# Designing a minibinder for a DUF4286 family protein

The target is a DUF4286 family protein from Phycisphaerales.

Target sequence: MSAQGPISLTVSPVAYTVIAETANSDSARAFSDWLLNGHIADVIRAGALSGSLVRIDTGDSQIYRFEVRYMFASDAAFRAYEAGPAASLRAEGIALFGPDSEHHVHFERTLGTVLNDSVRG

Starting binder sequence: MKLTKEQKELKKSVEEWAKENGYKVDVLFGDFDFSVEELMEKFDATAEDVDGDMIYVFSKKSPVSYNKKLGYLIVFHLPQ

A model of the two together, with the target as the first chain:
Amino acid sequence: MSAQGPISLTVSPVAYTVIAETANSDSARAFSDWLLNGHIADVIRAGALSGSLVRIDTGDSQIYRFEVRYMFASDAAFRAYEAGPAASLRAEGIALFGPDSEHHVHFERTLGTVLNDSVRG
Amino acid sequence: MKLTKEQKELKKSVEEWAKENGYKVDVLFGDFDFSVEELMEKFDATAEDVDGDMIYVFSKKSPVSYNKKLGYLIVFHLPQ
């Protein structure tokens, strides 16, 4: 058993996560529809390997919280997305869901390196 | 200023994406020091988004990507 150390040391997948929250049901529907009806696909086309939308259980039916997680092949792949395509996609998001919009949604964002990705085979 | 390997790769990737999507793009590297307010004024922007070390500003014509830590300013221009 031998691993290709140089290859595995330089290419780790990256998870870019957006936590989105609103207390307004119409805004939550508009936001999730926008993600499902094109935006996630646009991010994948722009360099992500995948995108998922999860409704987070908060215990409070008045709070709508979502996790959107995008997987990228490497830090370099994410940095290229962040520098170029993300600018265009964020402009759209701010117009639709930013502070001055009809459907203001609050966002938190994190970036992490995938340390393990075990799946049921 | 001489570009690192990482900067050259980033520039190439952004330029390729811009070409595929019909944008002209200026990719500038340097020791920039812009505030959000300065970028908004410089580019006549009406909206912005801050995400960690990234500052984006948006005008009618194009988005702008700025990262002080990585030392770049990237300006997209709508198709001719």

All structures and changes in binding described here are computed predictions, and none has been checked by experiment.

## Helix 1 and strand 2

What happens when the binder receives W17Y/E48S, in helix 1 and strand 2? The result is a predicted gain. Y17 still rests on target G84 and P85 but loses tryptophan's contact with S88, while S48 gives up glutamate's faint touch on target I94. Binder V14 also loses contact with target G84. These losses do not explain the gain, and neither change can be credited alone. Both are carried forward.

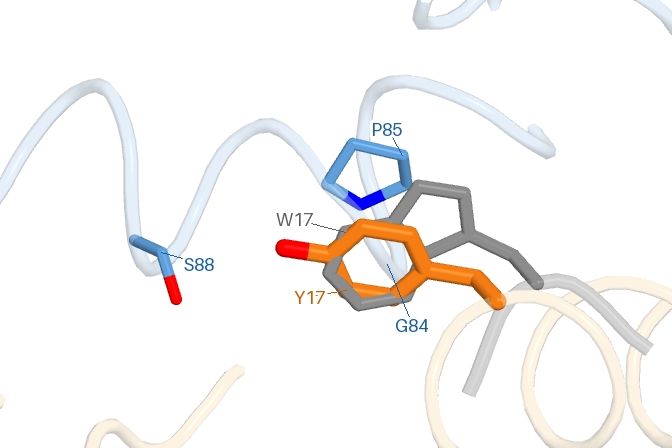
W17Y beside target G84, P85 and S88, with the old side chain in gray, the new one in orange and target residues in blue. Here and below, any dashes link polar atoms that lie close in one sampled model; some don't hold up in repeat predictions, and the text doesn't count them.

How does A47S fare in strand 2? It is predicted to be tolerated, with no clear effect. Alanine only grazes target I94, and serine makes no lasting contact, although binder F58 picks up target A87. Position 47 seems too peripheral for an added hydroxyl to matter, and alanine stays.

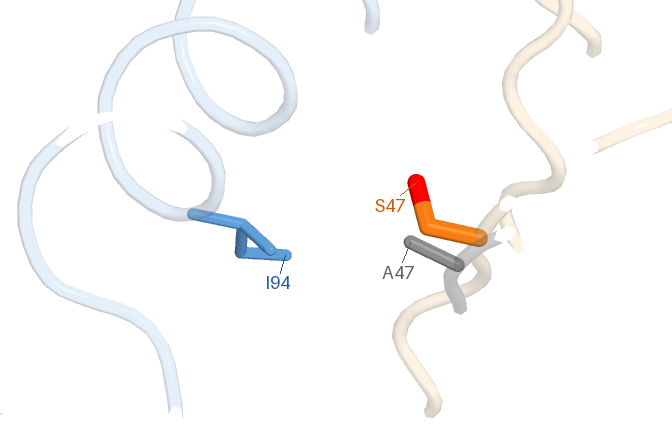
A47S beside target I94.

What about D49S, further along the strand? This variant is expected to be a weaker binder. Aspartate forms salt bridges with target R90 and R109 and lies against I94, whereas serine only touches and hydrogen-bonds to R90. A neutral hydroxyl probably cannot replace a negative charge serving two arginines, so D49 is retained.

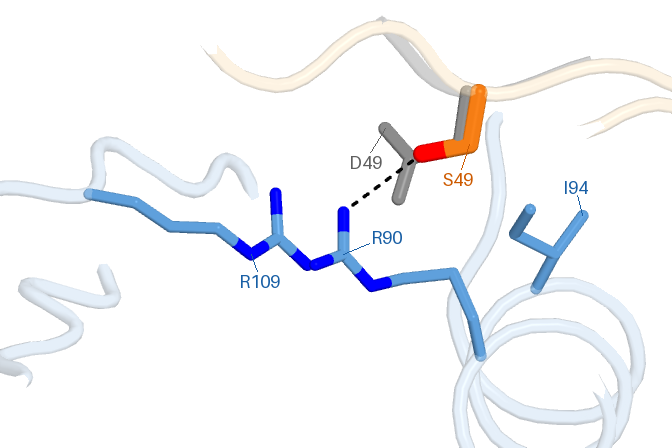
D49S with target R90, I94 and R109.

## Around the target's A83 and R90

What follows from V14Y/S65W, in helix 1 and strand 4? The pair is predicted to be severely damaging and is discarded. Binder V14 and S65 both sit against target A83, with serine also hydrogen-bonding to its backbone. The variant has no reliable modelled placement on the target. Two large rings may crowd this close approach, but their separate effects are unknown.

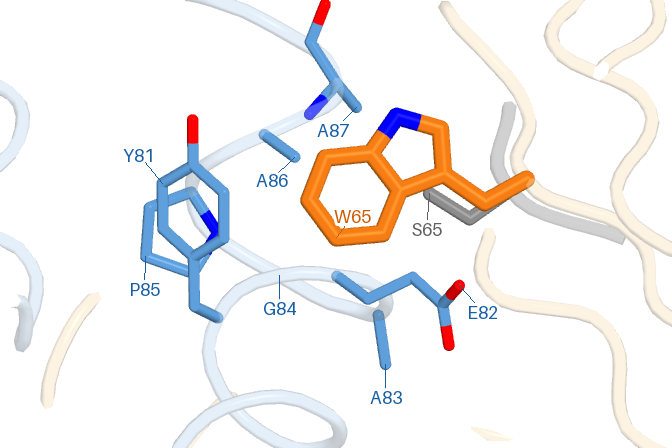
S65W, overlaid on the earlier design's pose, with target residues Y81 through A87.

How does the complex respond to Y72K in strand 5? The change is predicted to destabilize it greatly. Tyrosine lies against target A83, and with lysine the binding arrangement becomes uncertain. An alanine methyl group offers nothing to a positive charge, and the ring may also support the binder's own fold. Y72 stays.

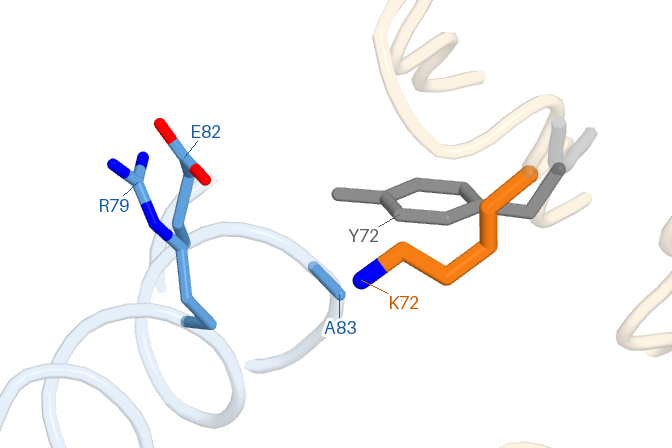
Y72K, overlaid on the earlier design's pose, near target R79, E82 and A83.

What does D51Q do in strand 2? It is expected to hurt binding and is not kept. Aspartate hydrogen-bonds to target Y16, contacts both R90 and R109, and forms a salt bridge with R90. Glutamine still touches R109 and hydrogen-bonds to R90, but the salt bridge and the Y16 bond disappear. Binder V14 regains target G84, apparently too little compensation for losing the short, charged side chain.

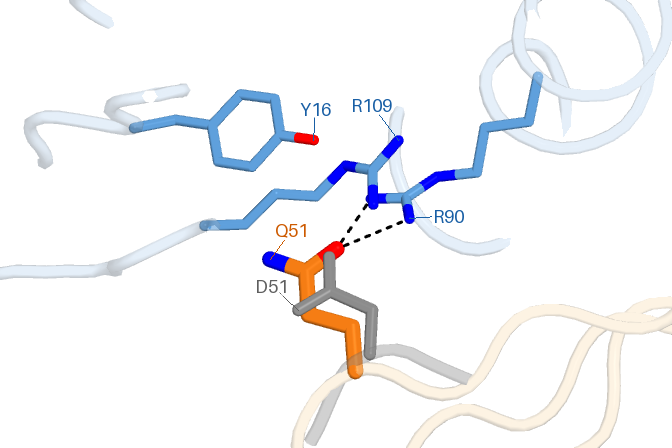
D51Q with target Y16, R90 and R109.

What is the effect of F76I in strand 5? Binding is predicted to stay about the same. Isoleucine covers target G84 as phenylalanine does. Elsewhere, binder V14 gains contact with G84 and binder S65 stops packing against target A83. Glycine leaves the helix backbone exposed, and either hydrophobic side chain seems able to cover it. The best design so far keeps F76.

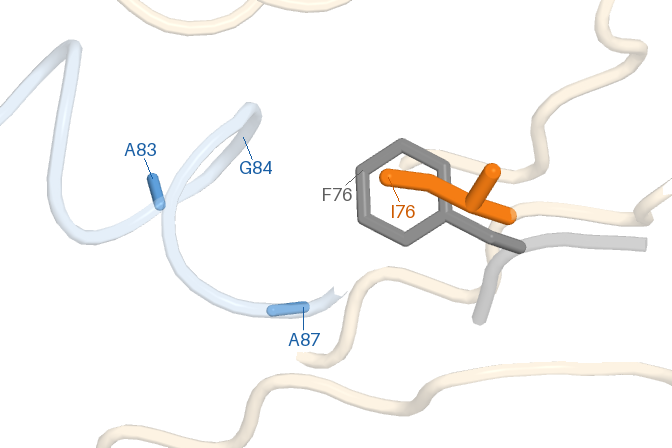
F76I with target A83, G84 and A87.

What comes of Y17P/F58W, in helix 1 and strand 3? The pair brings a large predicted loss and is dropped. The binder settles in a different position: residue 17 moves from target G84 and P85 to A80, and residue 58 leaves target R90 and A91 for D42, S88, L89 and E92. Proline may distort the helix, or tryptophan may be too bulky for the original site. This variant cannot distinguish the two.

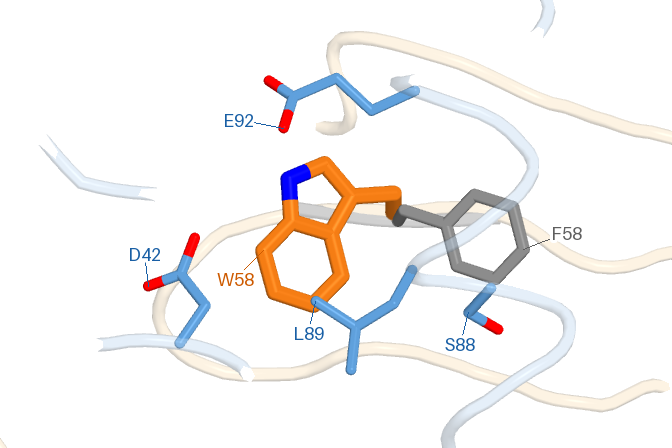
F58W, with the old binder overlaid on the new pose, among target D42, S88, L89 and E92.

## Strands 2 and 3 and their neighbors

How does S48Y compare with the best design so far? It is predicted to be advantageous and is carried forward. Serine has no lasting target contact, and tyrosine only brushes I94. However, binder V50 gains a backbone hydrogen bond to target R109, while binder P63 eases away from target A87. Tyrosine suits β-strands and may help position this one, so the benefit could be indirect.

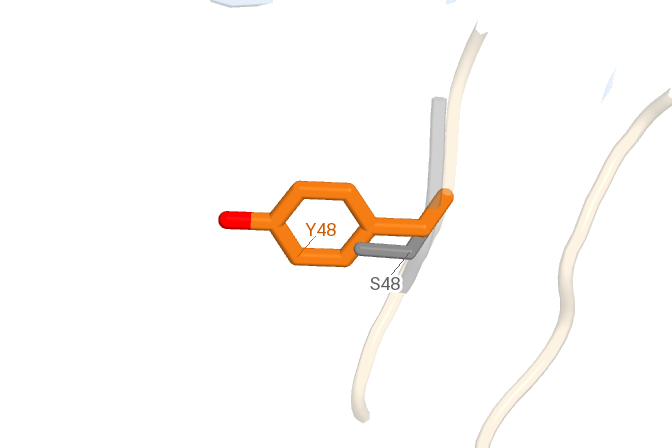
S48Y, with no target residue near enough to be drawn.

What is the outcome of D51I/Y56A, in strands 2 and 3? The variant is expected to be a far weaker binder, and no dependable complex emerges. Isoleucine cannot make aspartate's polar bonds to target Y16 and R90. Alanine removes a tyrosine that lies across target A86, A87 and R90 and hydrogen-bonds to R90 and the E82 backbone. D51Q already suggests that the aspartate matters, but the cost of Y56A alone is unknown. Both changes are rejected.

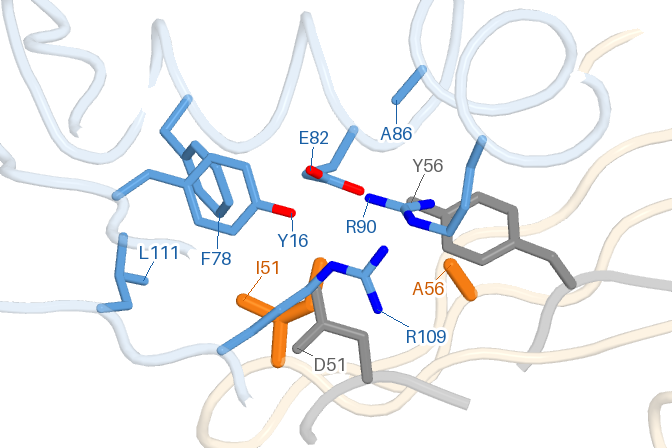
D51I/Y56A amid target residues including Y16, E82, A86, R90 and R109.

Where does V14A/N67L lead, in helix 1 and strand 4? It gives a large predicted loss and is set aside. Binder V14 rests on target A83, and binder N67 only skims target E82. The variant's position on the target is unresolved. Alanine may leave a gap, and leucine may suit the acidic neighbor poorly. Both variants that alter V14 fare badly, but each includes a second change, so neither shows that valine is essential.

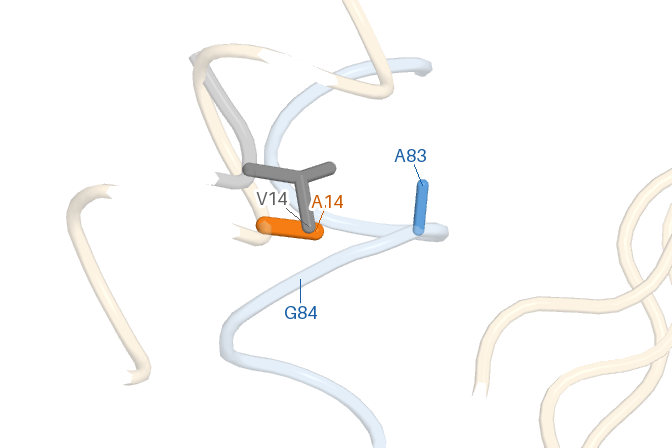
V14A, overlaid on the earlier design's pose, beside target A83 and G84.

## Strand 3 and the loop at position 70

What does F58Y/L70D do? It is predicted to destabilize the complex severely and is not adopted. Binder F58 sits against target A87, R90 and A91, while binder L70 has only a glancing contact with target R79. No trustworthy arrangement is found for the variant. It adds a hydroxyl at a largely nonpolar contact and a charge in the loop, and either could be responsible.

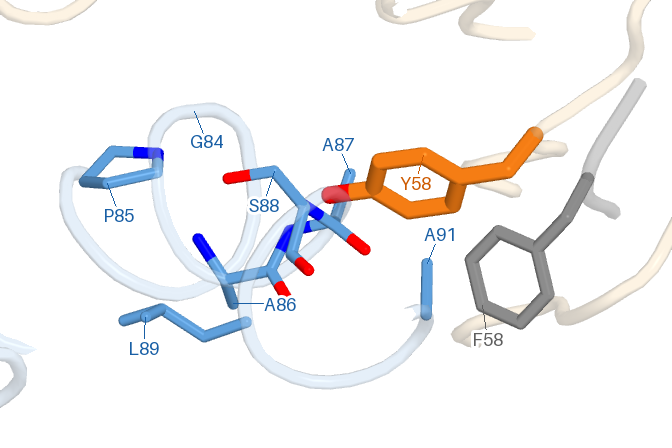
F58Y, overlaid on the earlier design's pose, near target residues including A87, S88 and A91.

And L70E on its own? This change is also expected to hurt greatly, leaving the binder without a well-defined placement. Leucine's slight contact with target R79 does not explain so large an effect, and an acid beside arginine might even seem attractive. Leucine may instead support the loop through hydrophobic packing within the binder. That would also fit the previous variant, whose loss need not come from F58Y. L70 stays.

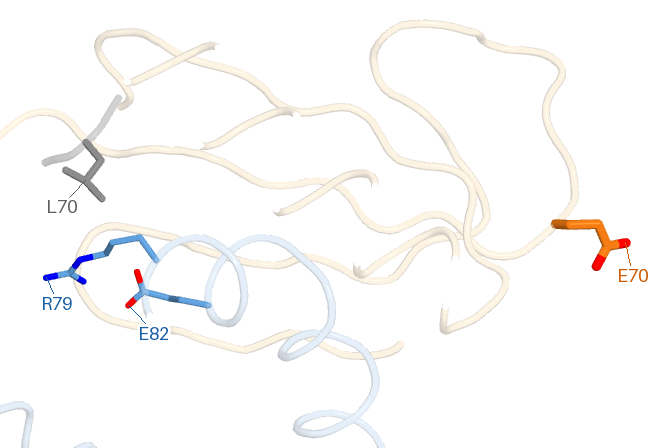
L70E, overlaid on the earlier design's pose, near target R79 and E82.

## Along the target's helix from A83 to S88

What does P63L bring to strand 4? It is predicted to stabilize the complex and is carried forward. Proline hardly reaches target A87, whereas leucine settles against both A87 and S88. Binder F76 also gains contact with target A87. The longer hydrophobic side chain probably fills space above these small residues, and replacing proline may make the strand more regular.

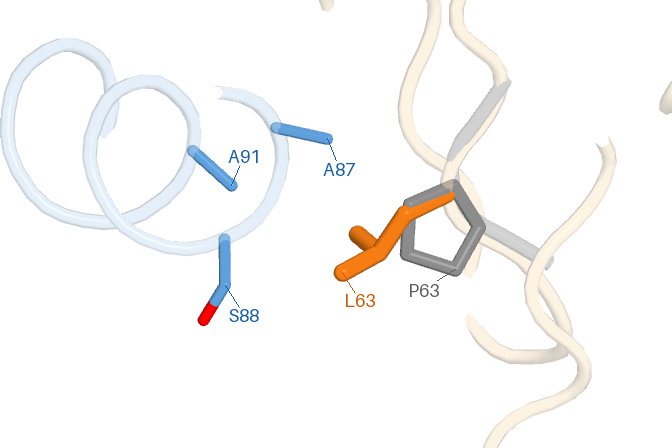
P63L with target A87, S88 and A91.

How does L10M fare in helix 1? No clear gain or loss is predicted. Methionine rests on target A83 just as leucine does, although binder S65 loses its hydrogen bond to that residue's backbone. The two similarly sized hydrophobic side chains appear about equally suitable, and L10 is retained.

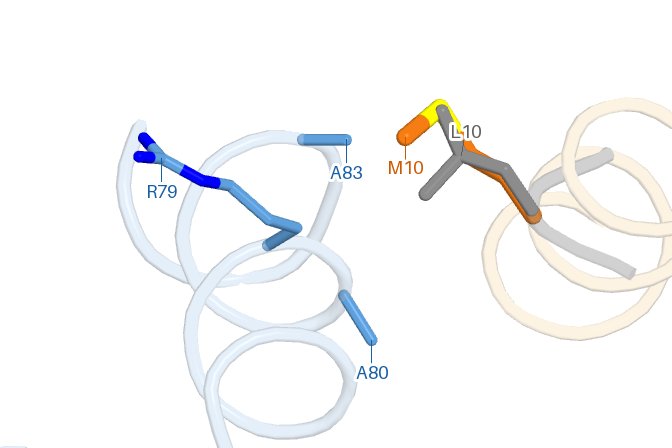
L10M with target R79, A80 and A83.

What about Y17S, in the same helix? It is predicted to be tolerated, with binding little changed. Tyrosine lies against target G84 and P85, which serine scarcely reaches. A ring here therefore seems dispensable, and the loss with Y17P/F58W probably has a cause other than its removal. Y17 stays.

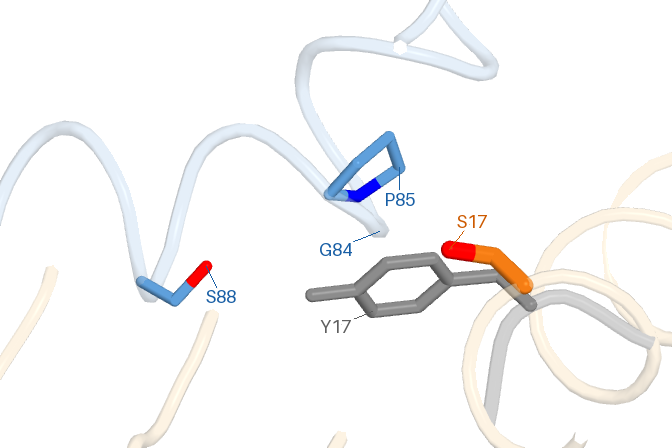
Y17S with target G84, P85 and S88.

## What the target wants from a binder

The best design overall differs from the start by W17Y/E48Y/P63L. It is expected to be a much stronger binder, and its interface is modelled with confidence.

Final binder sequence: MKLTKEQKELKKSVEEYAKENGYKVDVLFGDFDFSVEELMEKFDATAYDVDGDMIYVFSKKSLVSYNKKLGYLIVFHLPQ

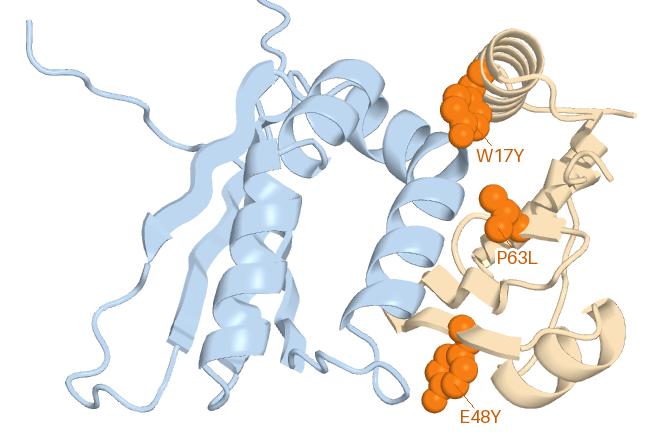
The whole final complex, with the target in pale blue, the binder in pale orange and side chains that differ from the start as orange spheres.

The predictions favor aspartates at binder positions 49 and 51, facing target R90, R109 and Y16. Neutral polar replacements lose ground at both. Tyrosine is favored over serine at position 48, possibly because it helps position the same strand.

The small residues on the target's helix appear to want close, mostly hydrophobic cover. Binder Y72 lies on target A83, joined by L10, V14 and I74, while leucine at 63 reaches target A87 and S88. Binder Y56 and F58 span the helix near target R90, and S65 bonds to its backbone, though none of these three is changed alone. There is room for methionine at binder position 10, serine at 17 or 47, and isoleucine at 76.

The predictions argue against lysine at binder position 72 and an acid at 70, even though L70 hardly meets the target. They also disfavor larger rings at 14 and 65, proline at 17 with tryptophan at 58, and the D51I/Y56A and V14A/N67L combinations, but these warnings apply to the pairs as tested.